# Nanobody mutants against a Spirochaetia DUF6922 domain-containing protein

Target, a DUF6922 domain-containing protein from Spirochaetia: MCKTVVLRVIQYGTKDDWYAMLNLYGGKKQVADIMRHIKHIPARDASYAAIVLEIDKKELSCCTPRV

Starting nanobody, numbered sequentially along the chain: QVQLVESGGGLVQPGGSLRLSCVASGFTDDDDTIDIMGWFRQAPGKEREGLSRINLDRPSLTSYSDSVKGRFTISRDNAKNTVYLQMNSLKPEDTAVYYCARFRFDATTRRLYDYWGQGTQVTVSS

Co-folded model of the target and the binder:
């Protein structure tokens, strides 16, 4: 259920929804951990989510590491 | 016209410290944008490396790369016009051009806009 909430906020959430998600799950590290378990995040959504959440995109299952 | 201007670079001995500043001008406050500012660096022949980022609305939301965690600290002023990078315990491998960046995510359109400064040189040499 938390994976579904995170994905929906990433794809459709307002600014307030993004911050509410961080409060709900206890911060960027906790949200990043949830995201690592989402099986398929579209690459476009992963790209901006990585910037907004300030995490390394290579940690996400949808994306190849950048060399 | 939007602009980011870095300052504070220079030559320093290993183990030394520097404080970089990035002054932002021309940016408007939009209610539905998330603004992240950060520091990046690029050494000759290498790819640009992200070092640290800060959320301008929520300044406790910071992140650091493993290569600088514990040595570098990002912060911002209260007016959200200036972001700082305090660099301690500098090493020769920290030698690079340091760039300030601002990322604006428009949550309505799902568009990400990025803005970059011209860079400031940091050289750590014994």
């Amino acid at each position: 259920m938390c994976k579904t909430v995170v994905l929906r906020v990433i794809q459709y959430g307002t600014k307030d929804d993004w911050y509410a998600m961080l409060n709900l799950y206890g911060g960027k590290k906790q949200v990043a951990d949830i995201m690592r378990h989402i099986k398929h995040i579209p690459a476009r959504d992963a790209s901006y989510a990585a910037i907004v959440l300030e995490i390394d995109k290579k940690e996400l299952s949808c994306c190849t590491p950048r060399v | 016209q939007v602009q980011l201007v870095e300052s504070g670079g220079g030559l320093v001995q290993p183990g030394g410290s520097l404080r970089l500043s990035c002054v932002a001008s021309g940016f408007t406050d939009d209610d539905d944008t998330i603004d992240i500012m950060g520091w990046f660096r690029q050494a000759p022949g290498k790819e640009r490396e992200g070092l640290s980022r800060i959320n301008l609305d929520r300044p406790s939301l910071t992140s650091y790369s493993d290569s600088v965690k514990g040595r570098f600290t990002i912060s911002r002023d209260n007016a959200k016009n200036t972001v700082y990078l305090q660099m301690n315990s500098l090493k020769p491998e920290d030698t690079a051009v340091y760039y300030c960046a601002r990322f604006r995510f428009d949550a309505t359109t799902r568009r990400l806009y990025d803005y970059w400064g011209q860079g400031t040189q940091v050289t750590v040499s014994s």

All structures were computer models, and every binding effect was predicted from them rather than measured.

## Mutant 1: T62N

Following T62N, the binder was predicted to bind less tightly than the starting design. Thr62 in CDR2 had hydrogen-bonded through its backbone to target Lys28, and the mutant could not be placed reliably. Asparagine offers the same backbone groups, so that contact did not explain the loss.

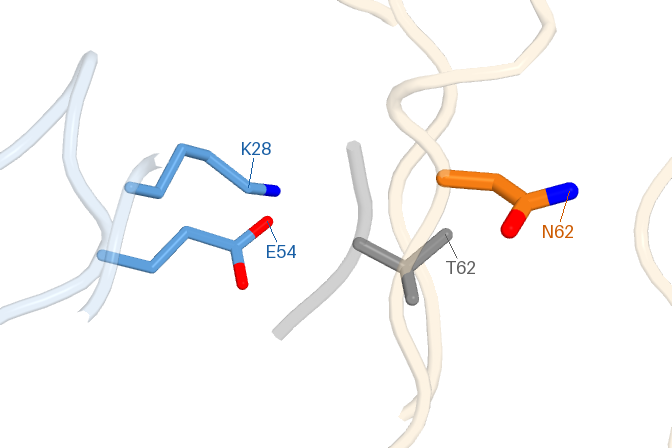
T62N near target Lys28 and Glu54, with the old side chain gray, the new one orange and target residues blue. Throughout, dashed lines are the polar contacts of just the one model drawn; only those that persist from model to model count as bonds in the text.

## Mutant 2: D57I + R58L

The sequence containing D57I + R58L was predicted to bind far more loosely than the start. In CDR2, Asp57 had formed a salt bridge with target Lys15 and a hydrogen bond to target Tyr19, against which binder Arg58 rested. No dependable pose emerged. Isoleucine cannot make either polar bond, although both edits may have contributed.

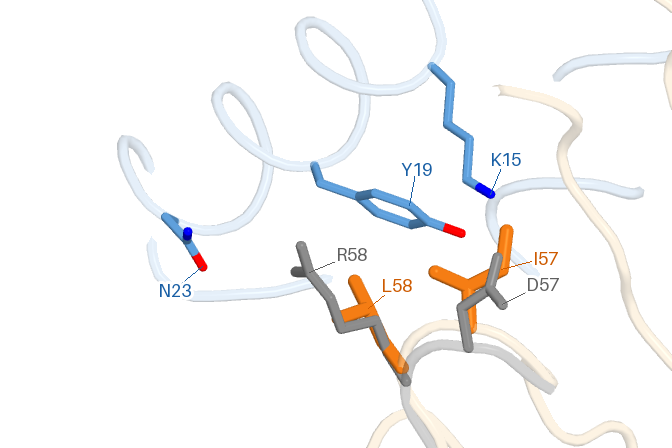
D57I + R58L overlaid on the earlier pose, with target Lys15, Tyr19 and Asn23.

## Mutant 3: D32N

The D32N variant's affinity was estimated to be higher than that of the start, making it the current lead. Asn32 in CDR1 kept the aspartate's hydrogen bond to the backbone of target Lys15 and added packing against target Thr14. Binder Arg110 also gained a hydrogen bond to target Tyr48. A neutral amide costs less to remove from water than a carboxylate, which may have helped.

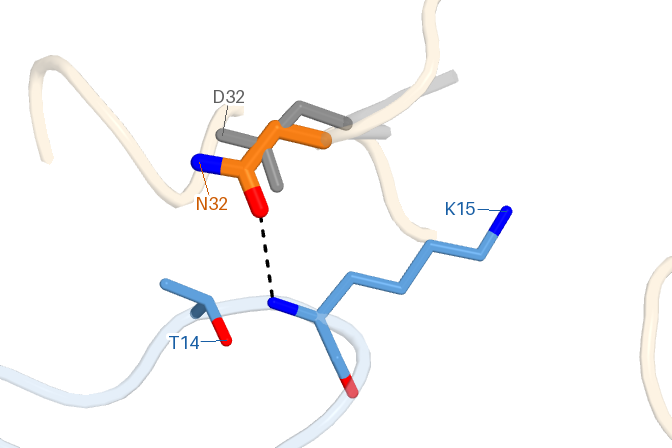
D32N beside target Thr14 and Lys15.

## Mutant 4: L61F + R110I

After L61F + R110I, the binder was expected to bind much less tightly than the current lead. Leu61 in CDR2 had only grazed target Leu22 and Glu54. Arg110 in CDR3, by contrast, had hydrogen-bonded to the target backbone at Val9, Ile10, Gln11 and Gly13, and contacted Tyr12, Arg44 and Tyr48. The mutant's placement was uncertain. Losing arginine's hydrogen-bond donors was a plausible cause, though not an isolated one.

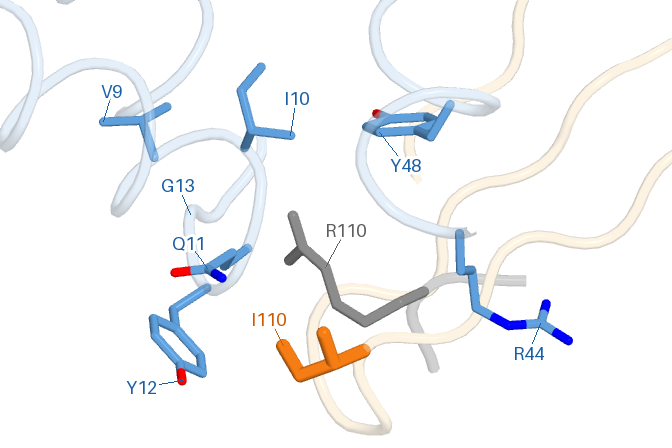
R110I with target Val9 through Gly13, Arg44 and Tyr48.

## Mutant 5: N32Y

The sequence containing N32Y was modelled as binding far more loosely than the current lead. Binder Asn32 had fitted against target Thr14 and the Lys15 backbone, whereas the tyrosine version found no convincing position. The ring was probably too large for a site that had accommodated aspartate and asparagine.

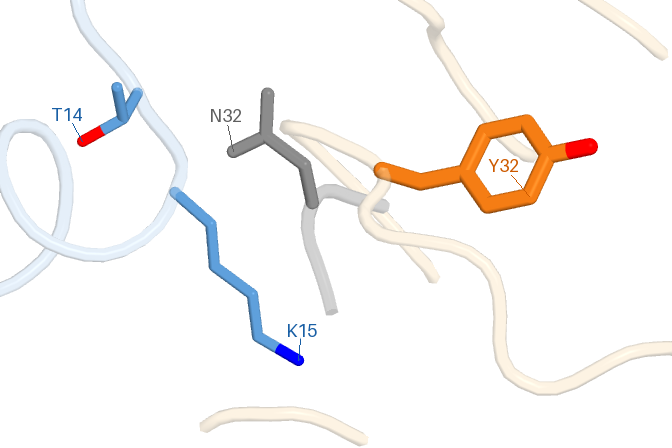
N32Y overlaid on the earlier pose, with target Thr14 and Lys15.

## Mutant 6: D31W + L61K

The D31W + L61K variant's affinity was estimated to be far below the current lead's. Binder Asp31 had only brushed target Lys15, and binder Leu61 was similarly peripheral. With no trustworthy model of the new complex, these light contacts left the large drop unexplained.

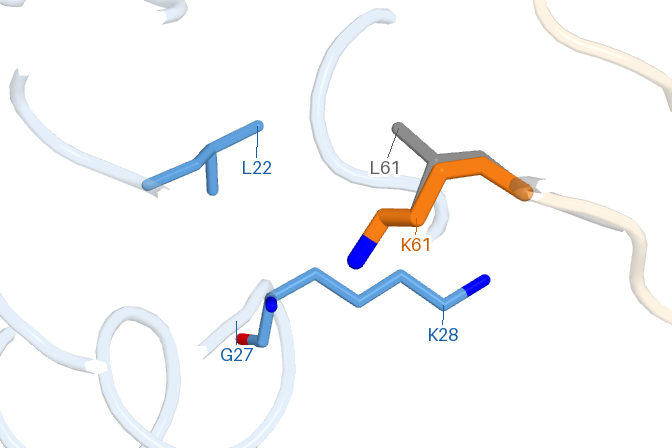
L61K overlaid on the earlier pose, with target Leu22, Gly27 and Lys28.

## Mutant 7: R58F + R110G

Following R58F + R110G, predicted binding was much weaker than for the current lead. Binder Arg58 had lain against target Tyr19 and hydrogen-bonded to Asn23, while binder Arg110 held the target backbone around Gln11. The new pose was unresolved. Neither replacement side chain can donate hydrogen bonds, so either could have been costly.

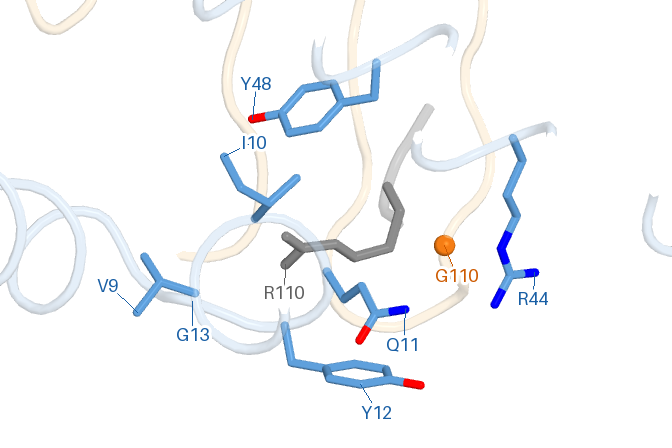
R110G with target Val9 through Gly13, Arg44 and Tyr48.

## Mutant 8: D30L + I36K

The sequence containing D30L + I36K was predicted to bind more tightly and became the current lead, retaining D32N. In CDR1, Ile36 had simply packed against target Val52. Lys36 kept that packing, hydrogen-bonded to the Val52 backbone and formed a salt bridge with target Glu54, despite lying near the like charge of target Lys28. Binder Leu30 made no lasting contact, where Asp30 had skimmed target Lys15.

Elsewhere, binder Leu61 settled against target Tyr19, while binder Ile34, Thr62 and Leu112 lost contacts with target Val52, Lys28 and Tyr48, respectively. The new polar bonds may have outweighed those losses, but the two edits were not tested apart.

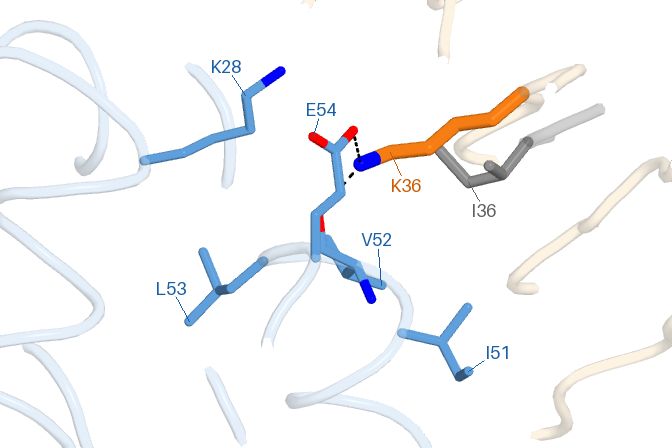
I36K with target Lys28 and Ile51 through Glu54.

## Mutant 9: L61I + F105I

The L61I + F105I variant's estimated affinity fell far short of the current lead's. Phe105 in CDR3 had nestled among target Trp18, Tyr48 and Val52, and binder Leu61 against target Tyr19. No reliable arrangement was found for the mutant. Isoleucine may have filled the aromatic patch less well than a flat ring, though L61I could also have mattered.

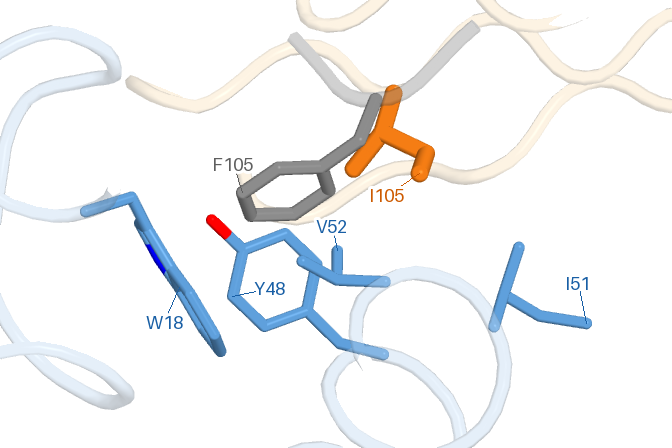
F105I with target Trp18, Tyr48, Ile51 and Val52.

## Mutant 10: R58L

Following R58L, the binder was expected to hold the target much less tightly than the current lead did. Binder Arg58 had leaned on target Tyr19, and leucine alone left the binding mode uncertain. Arginine's flat guanidinium group can lie against an aromatic ring, and leucine possibly lacked the necessary reach or shape.

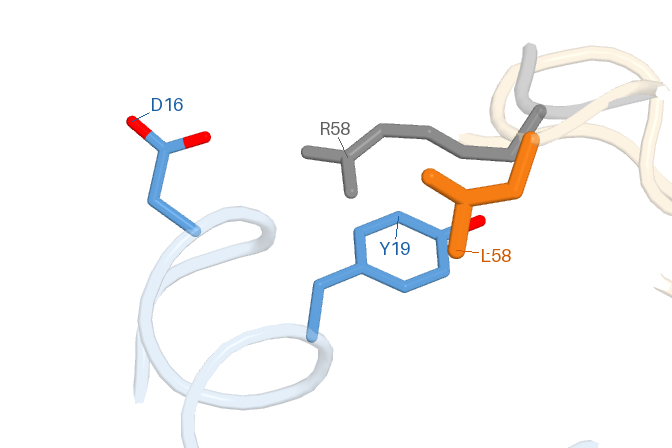
R58L overlaid on the earlier pose, with target Asp16 and Tyr19.

## Mutant 11: L61T + F105Y

The sequence containing L61T + F105Y was computed to bind far more loosely than the current lead. Binder Tyr105 still met target Trp18, Tyr48 and Val52, but binder Thr61 gave up leucine's packing on target Tyr19 and scarcely reached Lys28. Binder Arg110 lost its bond to target Val9, while binder Ile34 and Leu112 regained target Val52 and Tyr48. Burying a hydroxyl at 105 or shrinking residue 61 might have hurt, but the contacts only partly explained so large a loss.

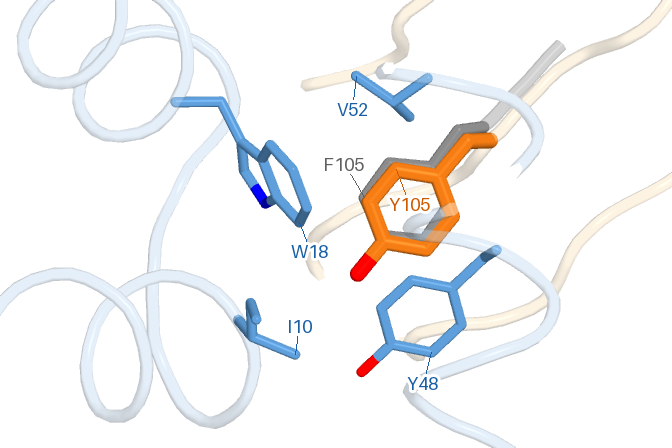
F105Y with target Ile10, Trp18, Tyr48 and Val52.

## Mutant 12: I34Y + D57W

The I34Y + D57W variant's affinity was estimated to be much lower than the current lead's. Ile34 in CDR1 had sat among target Lys15, Trp18 and Tyr19, with binder Asp57 also engaging Lys15 and Tyr19. The mutant could not be positioned with confidence. Two large rings probably crowded this shared site, and tryptophan could not preserve the salt bridge.

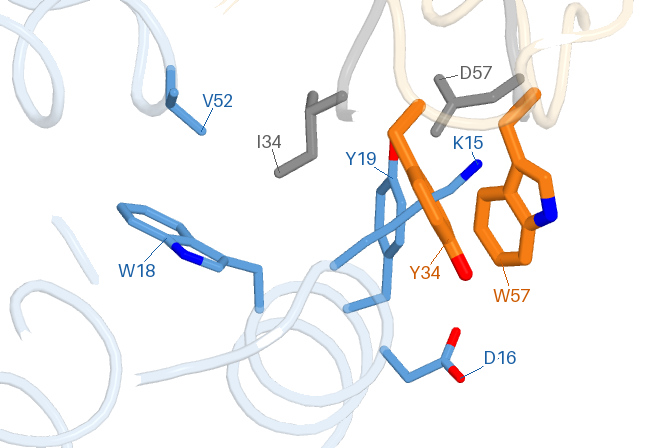
I34Y + D57W overlaid on the earlier pose, with target Lys15, Trp18, Tyr19 and Val52.

## Mutant 13: T33D + R110V

After T33D + R110V, the binder was predicted to bind far less tightly than the current lead. Binder Thr33 had made only glancing contact with target Lys15, whereas binder Arg110 bonded to the target backbone and rested against Gln11, Tyr12 and Tyr48. No clear pose resulted. Valine's short, nonpolar side chain was a likely liability, though the added charge at 33 could not be excluded.

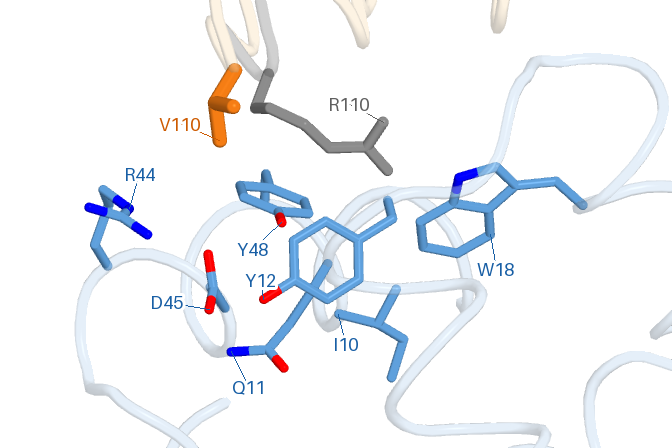
R110V overlaid on the earlier pose, with target Ile10, Gln11, Tyr12, Arg44 and Tyr48.

## Mutant 14: K36E + R58Y

The sequence containing K36E + R58Y was modelled as binding more tightly, and both edits passed into the current lead. Reversing the charge at binder position 36 exchanged its target partners: Glu36 formed a salt bridge with Lys28, now had Glu54 as a like-charged neighbour, and no longer contacted Val52. Binder Tyr58 preserved arginine's packing against target Tyr19, consistent with a preference for a flat group there.

Binder Arg53 gained a hydrogen bond to the backbone of target Ile51, while coming near the like charge of Lys28. Binder Ile34 recovered target Val52, and binder Asp57 and Leu61 lost their packing. Better charge pairing or ring contact might have driven the gain, but neither edit was tested alone.

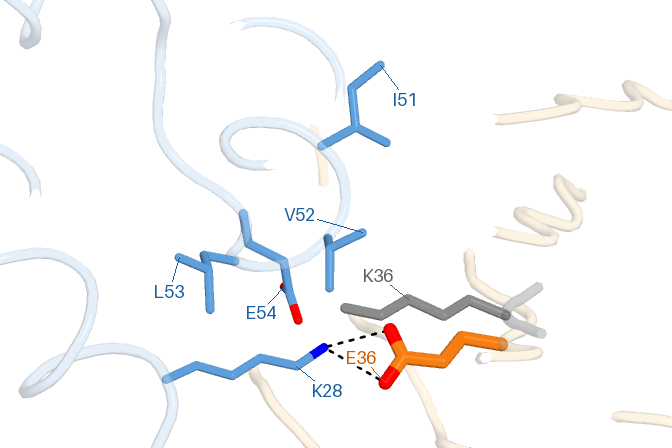
K36E with target Lys28 and Ile51 through Glu54.

## Mutant 15: T33A + R110G

The T33A + R110G variant's affinity was estimated to be lower than the current lead's. Binder Ala33, like threonine, hardly touched the target. Binder Gly110 kept the backbone hydrogen bond to target Arg44 but lost arginine's packing against Gln11 and Tyr48. The drop was milder than in earlier mutants involving 110, perhaps because this lead already lacked the arginine's bonds to the target backbone around Gln11.

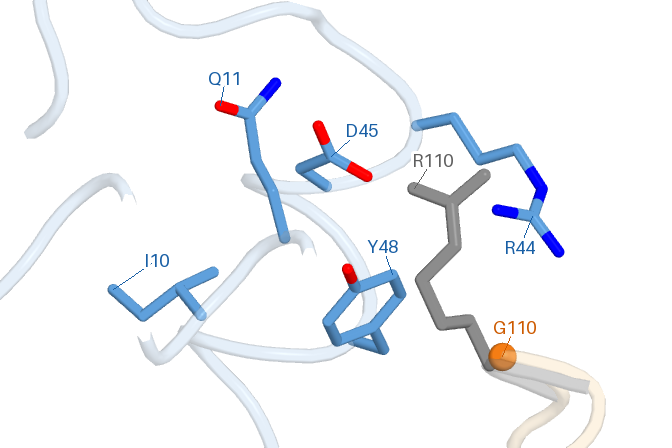
R110G with target Ile10, Gln11, Arg44, Asp45 and Tyr48.

## Mutant 16: I34N

Following I34N, the binder was expected to bind much less tightly than the current lead. Binder Ile34 had been tucked against target Trp18 and Val52, and the mutant yielded no credible complex. A polar amide was presumably a poor match for that hydrophobic surface.

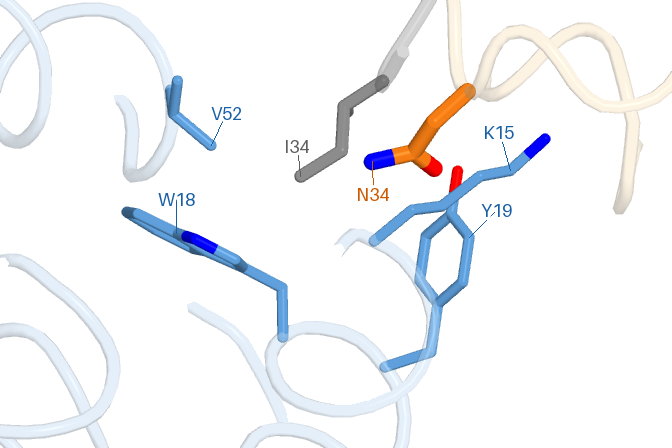
I34N overlaid on the earlier pose, with target Lys15, Trp18, Tyr19 and Val52.

## Mutant 17: E36I + R110S

The sequence containing E36I + R110S was predicted to bind far more loosely than the current lead. Restoring isoleucine at binder position 36 removed the charge that paired with target Lys28, and binder Ser110 was probably too short to cover target Gln11 and Tyr48. The pose remained doubtful, and the two effects could not be separated.

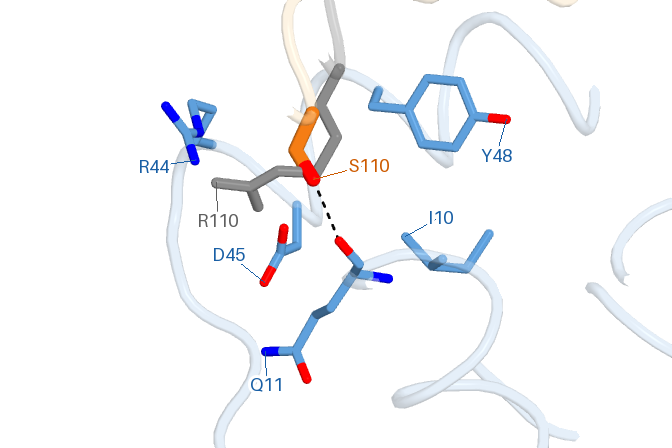
R110S with target Ile10, Gln11, Arg44, Asp45 and Tyr48.

## Mutant 18: R53H + D57F

The R53H + D57F variant's estimated affinity was far below the current lead's. In CDR2, Arg53 and Asp57 had formed salt bridges with target Glu54 and Lys15, respectively. The modelling gave no firm placement, but a mostly neutral histidine and a nonpolar phenylalanine would likely have forfeited both pairs.

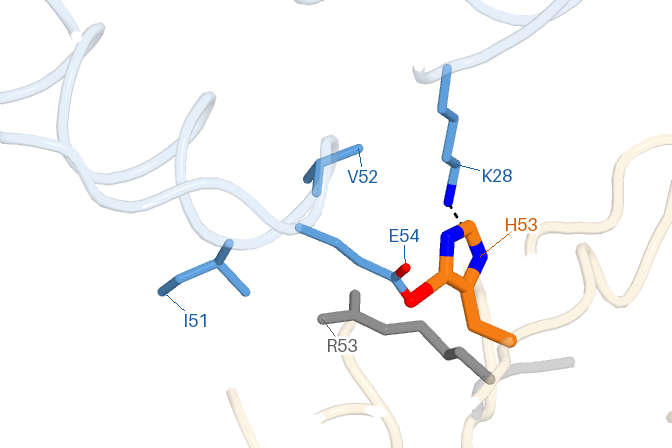
R53H with target Lys28, Ile51, Val52 and Glu54.

## Mutant 19: R53Y

Following R53Y, predicted binding was much weaker than for the current lead. Binder Tyr53 still lay against target Glu54, but lost the salt bridge to it and the hydrogen bond to the Ile51 backbone. Those polar bonds apparently mattered more than relief from the like charge of target Lys28.

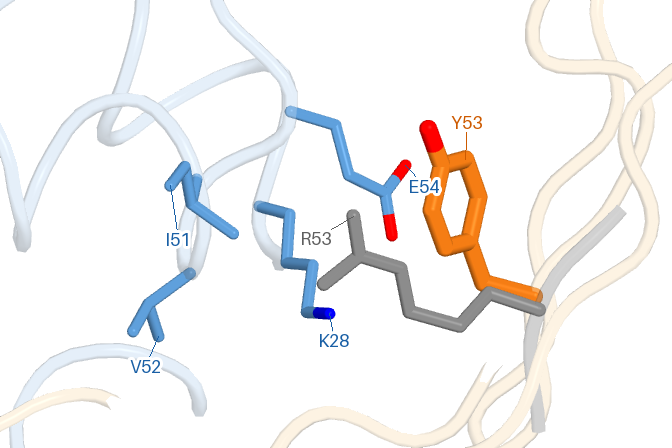
R53Y with target Lys28, Ile51, Val52 and Glu54.

## Final design: D30L + D32N + I36E + R58Y

Mutant 14 was the best design overall, with predicted binding far stronger than that of the start.

Final sequence: QVQLVESGGGLVQPGGSLRLSCVASGFTDLDNTIDEMGWFRQAPGKEREGLSRINLDYPSLTSYSDSVKGRFTISRDNAKNTVYLQMNSLKPEDTAVYYCARFRFDATTRRLYDYWGQGTQVTVSS

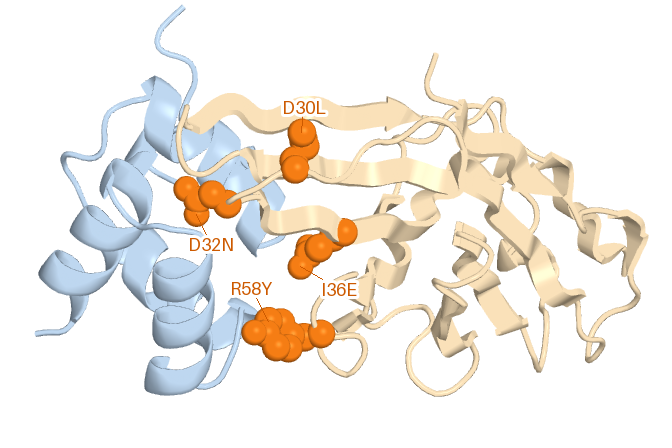
The final complex, with the target pale blue, the binder pale orange and side chains that differ from the start as orange spheres.

## What the predictions favored

The predictions favored hydrophobic side chains over target Trp18, Tyr48, Ile51 and Val52. Binder Ile34 and Phe105 covered much of this patch, with the untested Phe103 and Leu112 on target Ile51. Around it, they favored complementary charges: binder Arg53 with target Glu54, binder Asp57 with target Lys15, and a charged residue at 36, where lysine paired with target Glu54 and the final glutamate with target Lys28.

They also favored a compact amide at binder position 32 beside target Thr14, a long side chain with a flat end (tyrosine or arginine) at 58 against target Tyr19, and arginine at 110 reaching target Gln11 and Tyr48. Binder Leu30 was carried along without a clear role.

The clearest things to avoid in the binder came from single edits: a bulky ring at 32, a polar amide at 34, tyrosine in place of the charge at 53, leucine at 58 and, less severely, asparagine at 62. Every mutant replacing Asp57, Leu61, Phe105 or Arg110 also lost predicted affinity, but each carried a second edit, so the case for keeping those residues was less direct.